A binder for this site on the YlxR domain-containing protein from Eubacteriales faces a mixed chemical problem. Positively charged arginines lie among aromatic and aliphatic side chains, on strands whose backbone can also form hydrogen bonds, so charge, shape and polarity all need accommodating. The binder here is a nanobody, with three variable loops (CDR1 to CDR3) on a supporting framework. Every structure and binding verdict below comes from computation, not experiment.

Target: MAEKRVPLRMCCVCRRYFPKNELFRVVKTPDGKIFLDDERGKTNGRGAYICKSEQCVAKCAKYKILNRQLGETDEEVYAELKDKI

Starting nanobody: QVQLVESGGGLVQAGGSLKVSCAASGRTFGINFYAWFRQAPGKEREFVSGINTDGETNYADSVKGRFTISRDNTKNTVSLQMDSLKPEDTAVYYCAALEPGDDSPNSSEANVYWGQGTQVTVSS

Folding the sequences together gives this model.
């Protein structure tokens, strides 16, 4: 039988899979812009996901994990993640 | 491919305990996450619990504190110990194995392999 995709994504910090609504999505659009996606999470581009936990958000910002995942990421993006937990 | 076979389902009284297990075989090298889902009649399949290759776990809110997922790497088995069971936990429980998607080990997406399911019925 054909395999269905599950609505889970891996947190780039803790590497566990979560339902998409338990994750923040940061998107890199085809034109290279990197920003925190909206609640729908459907902006066209490559996504990096972080679970909604203080520990993972703090580690993400401390080690600049989005820079590794998506490329140079504005400090405002990391600050926004901290504000939204 | 990966084959998953669940076992351990059955009938149990409310407040009781039950352990379901999942044996994985075949090409398991690429699997980085095992999960349990469940599906009650008339409802969508929902995430219950998962465990990654480092042994880190996560749980749906409805089962936190009552269910414990574990993995035995030597036997390629994943188990779900279910305590303090409620009639609301009645469902077919499915084992799922997740493999990174189409590009790299850092992919956030996964391909999924499903078992056949095992029935858990909690009577009042």

At the start, the binder's Asn32, Phe33, Leu98 and Ala110 surround target Tyr17, while CDR2 runs along target Arg16. Framework residues cover target Val6, Leu8 and Pro19. Each mutant is made from the running best, initially this nanobody, and all mutations are in the binder.

Does binding go down after the Asn52Ser mutation?

Prediction: Yes, it goes down sharply. Asn52 in CDR2 only grazes target Cys14, Arg15 and Arg16, yet the serine mutant has no reliable binding pose. Serine may be too short to offer polar contacts where the amide can.

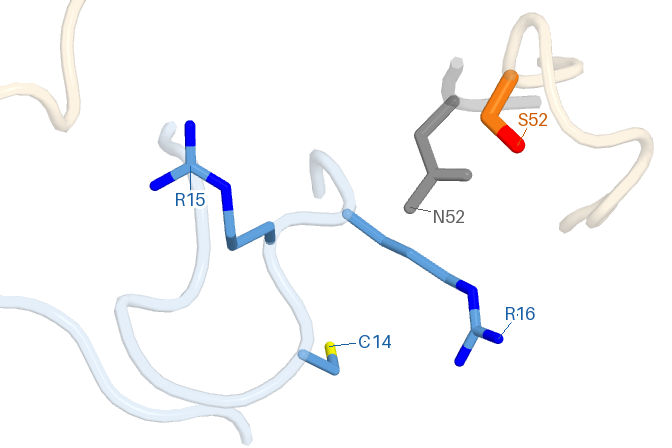
Asn52Ser beside target Cys14, Arg15 and Arg16, with the old side chain gray, the new one orange and target residues blue. The close-ups each come from a single predicted structure, whose polar contacts are dashed; the text follows the consensus of the predictions, so the two can differ.

True or false: Leu98Arg makes the nanobody a weaker binder.

Prediction: True, it becomes much weaker. Leu98 in CDR3 rests against target Tyr17, and with arginine the complex cannot be modelled with confidence. A long, charged side chain probably suits this nonpolar contact poorly.

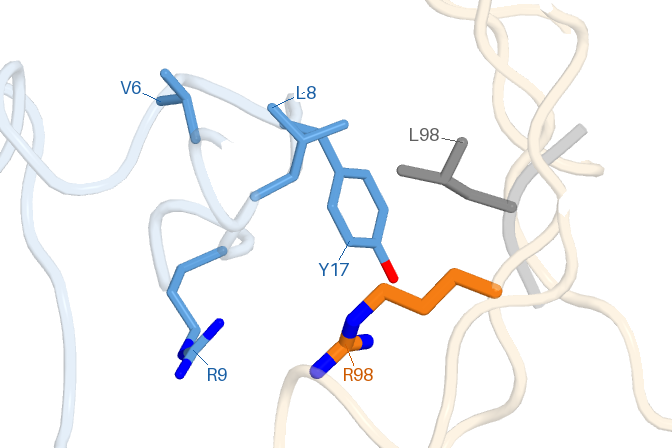
Leu98Arg with target Val6, Leu8, Arg9 and Tyr17.

Is the mutant combining Asn52Glu and Tyr113Asn worse at binding than the running best?

Prediction: Yes, far worse. Asn52 lightly touches target Cys14 through Arg16, and Tyr113 in CDR3 brushes target Glu3. No dependable pose emerges after the change, and the two mutations' effects cannot be separated.

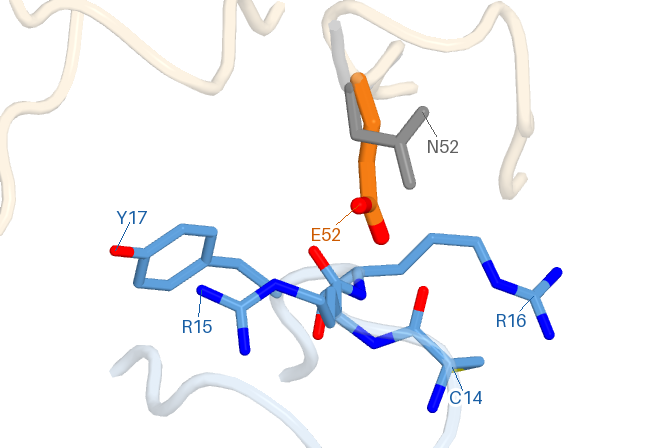
Asn52Glu, overlaid on the earlier pose, near target Cys14, Arg15, Arg16 and Tyr17.

Does the Glu109Arg mutant bind better or worse than the running best?

Prediction: Better; binding improves. Glu109 in CDR3 forms salt bridges with target Arg5 and Arg9 and lies against the latter. Arginine keeps that packing but puts a positive charge near both. This would normally be unfavorable, so the contacts do not explain the gain. Glu109Arg is carried forward.

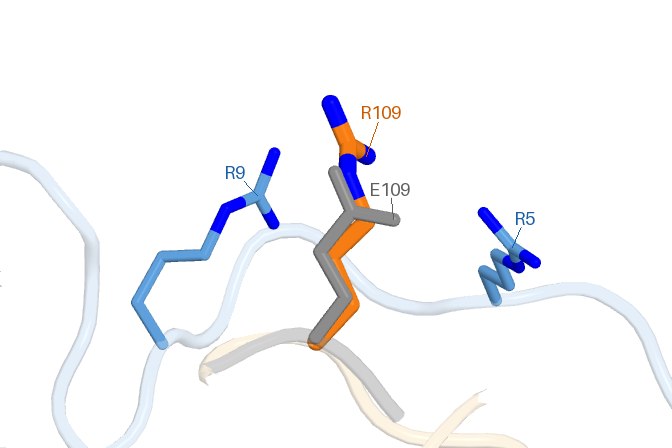
Glu109Arg with target Arg5 and Arg9.

Is Phe33Lys an improvement over the running best?

Prediction: No, it is a large step backward. Phe33 in CDR1 lies against target Arg16 and Tyr17, whereas the lysine mutant has no trustworthy placement. A flat ring probably suits these neighbors better than a flexible, positive chain.

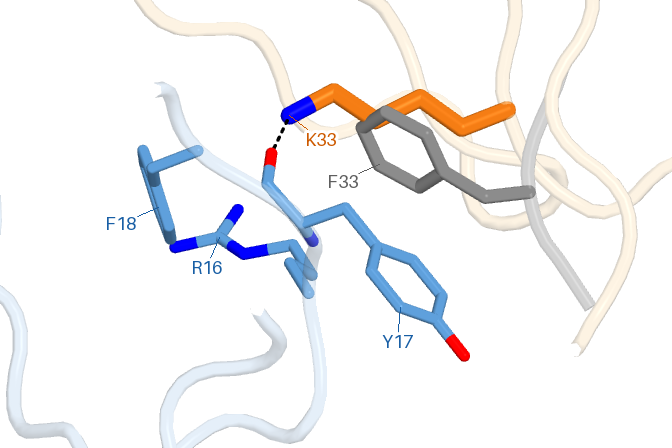
Phe33Lys with target Arg16, Tyr17 and Phe18.

After the Leu98Ile mutation, does binding fall?

Prediction: Yes, it falls steeply. Isoleucine is as hydrophobic as the leucine that meets target Tyr17, but it branches closer to the backbone, and the pose becomes uncertain. Since arginine also fails, this position seems to need leucine's particular shape.

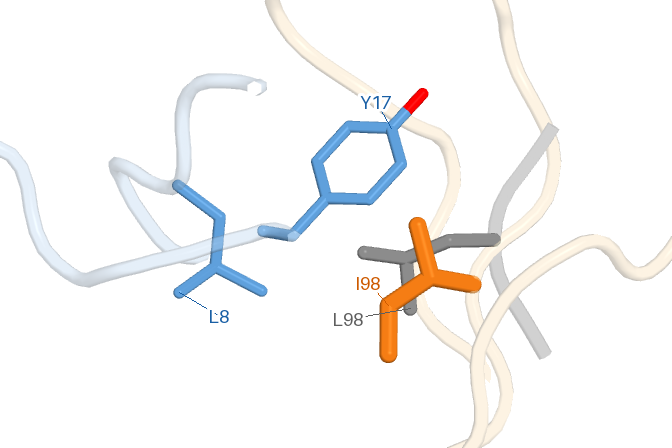
Leu98Ile with target Leu8 and Tyr17.

True or false: Val112Leu weakens binding.

Prediction: True, and by a wide margin. Val112 in CDR3 sits against target Val6 and shares a backbone hydrogen bond with target Glu3. With leucine, no convincing complex forms in the model, perhaps because its branching places bulk farther out.

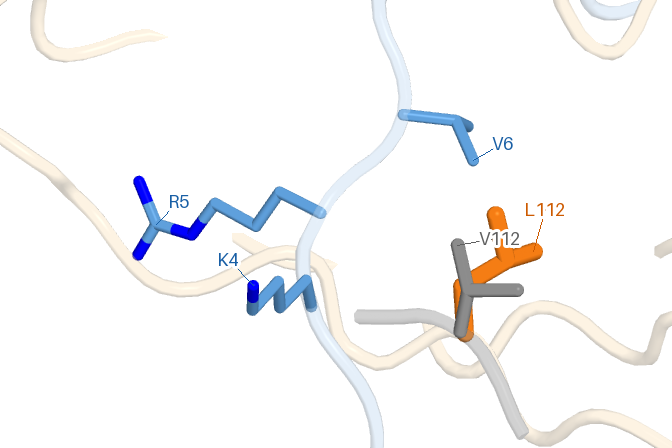
Val112Leu, overlaid on the earlier pose, near target Lys4, Arg5 and Val6.

Is the Phe33Leu mutant worse at binding than the running best?

Prediction: Yes, much worse. Leucine replaces the ring that contacts target Arg16 and Tyr17, and the binder can no longer be placed reliably. Taken with the lysine result, this suggests that the broad aromatic face matters beyond hydrophobicity alone.

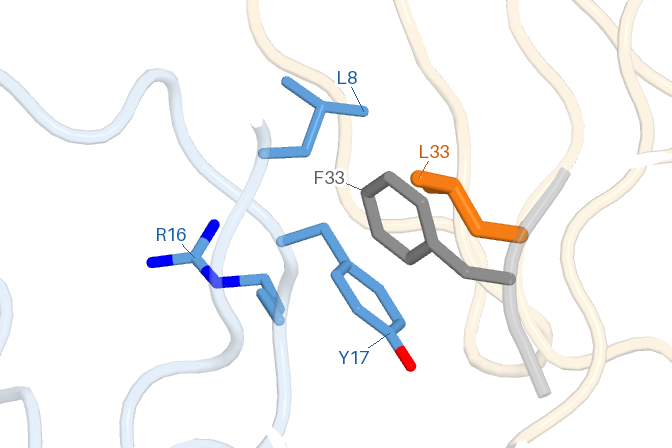
Phe33Leu with target Leu8, Arg16 and Tyr17.

Would the Val112Ile mutant bind better or worse than the running best?

Prediction: Neither, it is about the same. Valine's backbone bond to target Glu3 and packing with target Val6 fade to glancing contacts. Isoleucine shares valine's branching next to the backbone, which may be why it is tolerated where leucine is not. Valine stays.

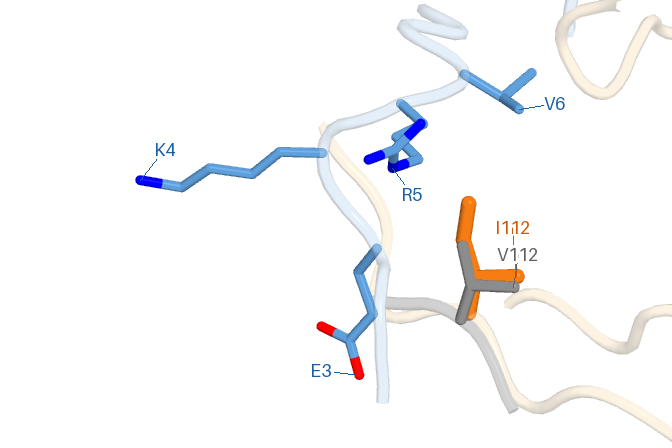
Val112Ile with target Glu3, Lys4, Arg5 and Val6.

Does Ser107Tyr improve on the running best?

Prediction: No, it is on par. Either side chain at this CDR3 position only skims target Met10 and Tyr17, so the ring appears to add little. Elsewhere, binder Asn106 gains contact with target Arg46, and binder Arg109 is no longer close to target Arg5. The mutation is not kept.

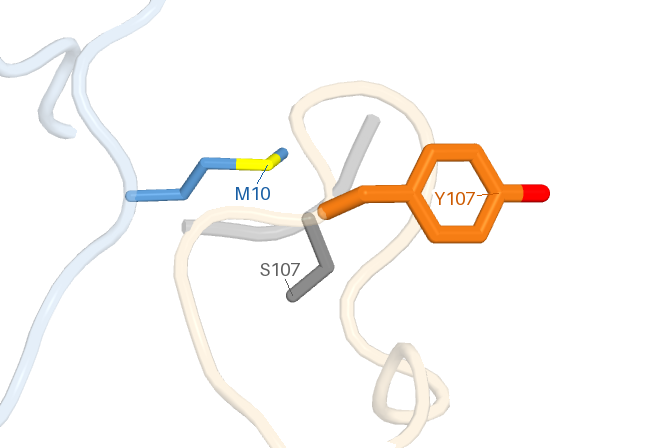
Ser107Tyr with target Met10.

Does binding go down when Glu56Leu and Ser108Gly are made together?

Prediction: No, it goes up instead. In CDR2, Leu56 leans on target Arg16 as glutamate did. In CDR3, Gly108 keeps the backbone hydrogen bond with target Met10 but loses serine's packing against target Arg9 and Tyr49. Binder Asn52 gains a hydrogen bond to the backbone of target Arg15, and binder Arg109 ceases to crowd target Arg5.

Leucine may suit the arginine's hydrocarbon stem, and glycine may let the loop relax, but neither mutation is tested alone. Both are carried forward.

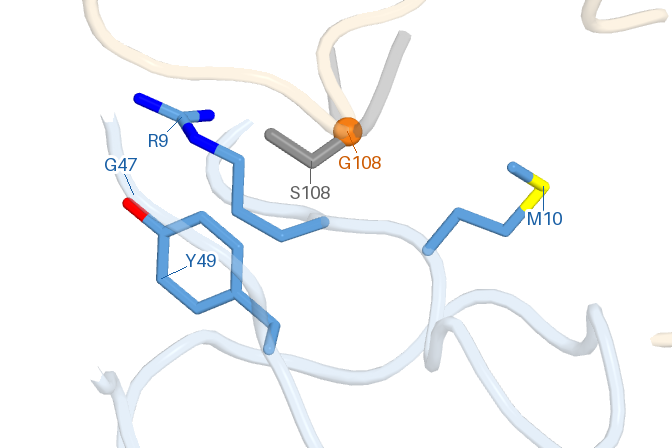
Ser108Gly with target Arg9, Met10, Gly47 and Tyr49.

True or false: Pro105Asp with Ser107Leu makes a weaker binder.

Prediction: True, a far weaker one. In CDR3, Pro105 has no consistent target contact, and Ser107 only brushes target Arg9, Gly47 and Tyr49. Both replacements form backbone hydrogen bonds with target Gly47, and Leu107 nestles against target Arg46, Gly47, Ala48 and Gln69.

The rest of the interface shifts too. Binder Asn32 loses its hydrogen bond to target Tyr17, binder Phe33 trades target Arg16 for Leu8, and binder Phe37 picks up target Pro7. Binder Asn52 switches its hydrogen bond from the backbone of target Cys14 to that of Tyr17. The new contacts apparently do not repay this disturbance.

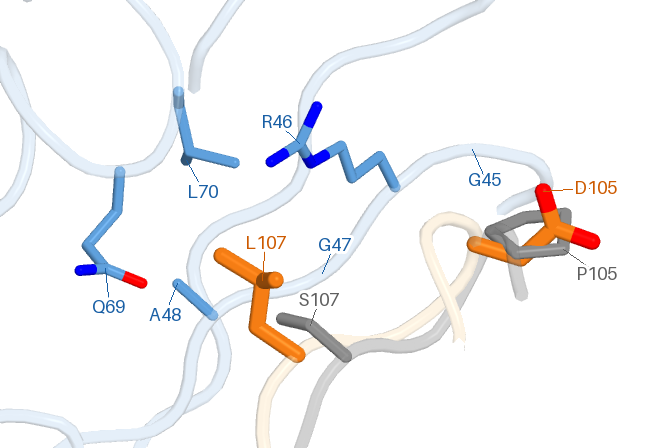
Ser107Leu and Pro105Asp near target Arg46, Gly47, Ala48 and Gln69.

Is Ser107Leu alone worse at binding than the running best?

Prediction: Yes, far worse. Serine's faint contacts give way to an unresolved pose. Bulk alone is an incomplete explanation, since tyrosine was tolerated before positions 56 and 108 changed. Leucine's shape or the altered loop may be responsible.

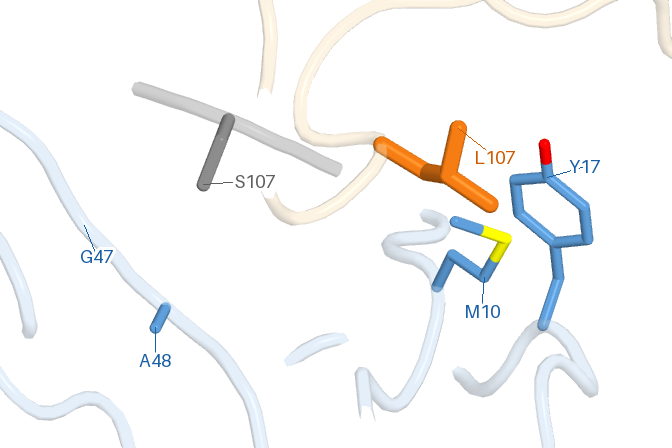
Ser107Leu, overlaid on the earlier pose, near target Met10, Tyr17, Gly47 and Ala48.

Does Pro105Asp alone bind better or worse than the running best?

Prediction: Worse; binding drops a long way. Neither residue holds a steady target contact, yet binder Asn32, Phe33, Phe37 and Asn52 shift as they do in the double mutant. Pro105Asp is therefore enough to cause that modelled rearrangement, possibly because proline's rigid ring holds CDR3 in shape.

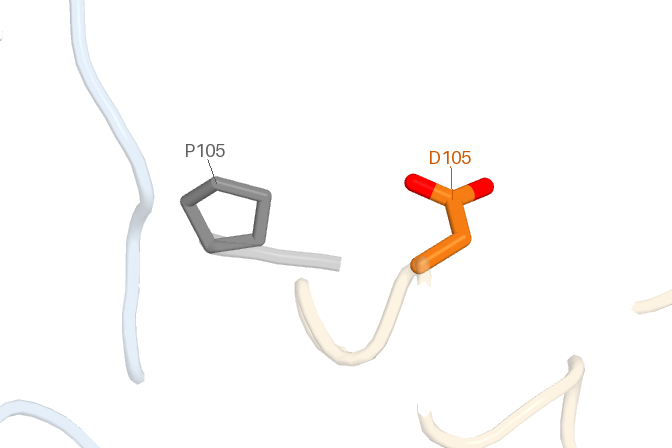
Pro105Asp, with the old binder overlaid on the new pose and no target residue close enough to draw.

Is Asn106Arg with Ser107Leu an improvement over the running best?

Prediction: No, it is a major step backward. Asn106 in CDR3 grazes target Arg46 and Gly47, Ser107 is similarly peripheral, and the mutant has no credible pose. Ser107Leu is damaging by itself, so this shows only that the arginine does not rescue it.

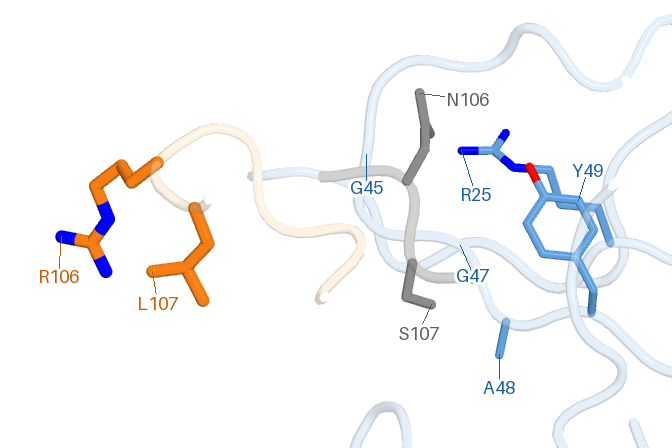
Asn106Arg and Ser107Leu, overlaid on the earlier pose, near target Arg25, Gly45, Gly47, Ala48 and Tyr49.

After Pro100Thr and Tyr113Trp, does binding decline?

Prediction: Yes, it declines greatly. In CDR3, Pro100 makes slight contact with target Tyr17, as Tyr113 does with target Met1. The mutant's placement is uncertain. Lost rigidity or added bulk could be the cause, but neither is isolated.

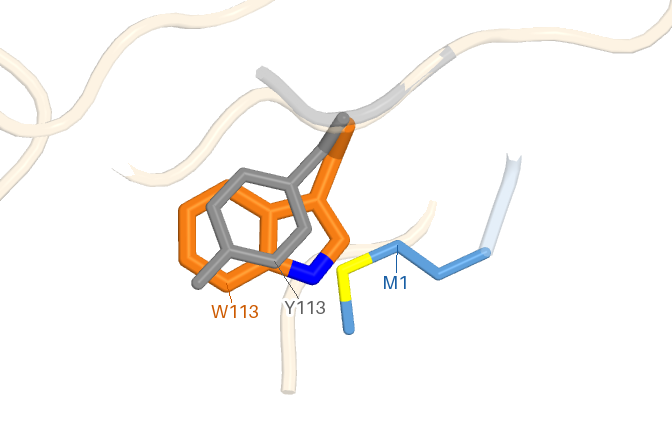
Tyr113Trp, overlaid on the earlier pose, near target Met1.

The overall best design carries Glu56Leu, Ser108Gly and Glu109Arg. It is predicted to bind far better than the start, with a confidently modelled interface.

Final nanobody: QVQLVESGGGLVQAGGSLKVSCAASGRTFGINFYAWFRQAPGKEREFVSGINTDGLTNYADSVKGRFTISRDNTKNTVSLQMDSLKPEDTAVYYCAALEPGDDSPNSGRANVYWGQGTQVTVSS

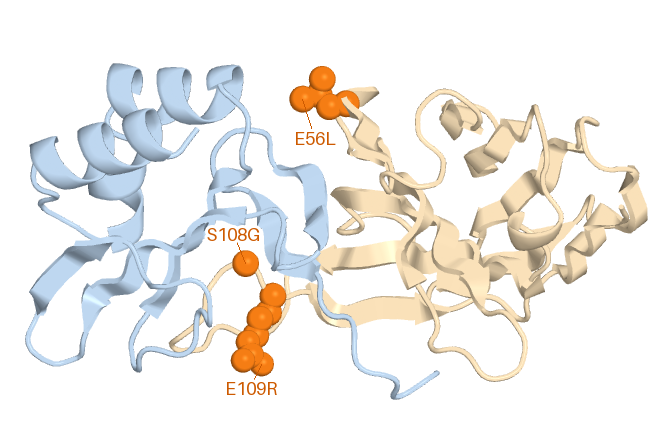
The final complex, with the target pale blue, the binder pale orange and the side chains that differ from the start as orange spheres.

The predictions favor a close fit around target Arg16 and Tyr17. On the binder, that means an aromatic ring at 33, leucine at 98, and asparagine at 52, which bonds to the backbone of target Cys14 and Arg15. Binder Asn32, Thr57, Asn58 and Ala110 complete this patch, while Phe37 and Phe47 cover target Val6, Leu8 and Pro19, although none of these supporting residues is varied.

In CDR3, the predictions favor valine or isoleucine at 112, proline at 105, and arginine over glutamate at 109 despite the nearby positive charge. Glycine at 108, bonded to the backbone of target Met10, is favored jointly with leucine at binder position 56. Avoid leucine at 107 or 112, reshaping the side chains that meet target Tyr17, and assuming that a residue with little target contact is free to change.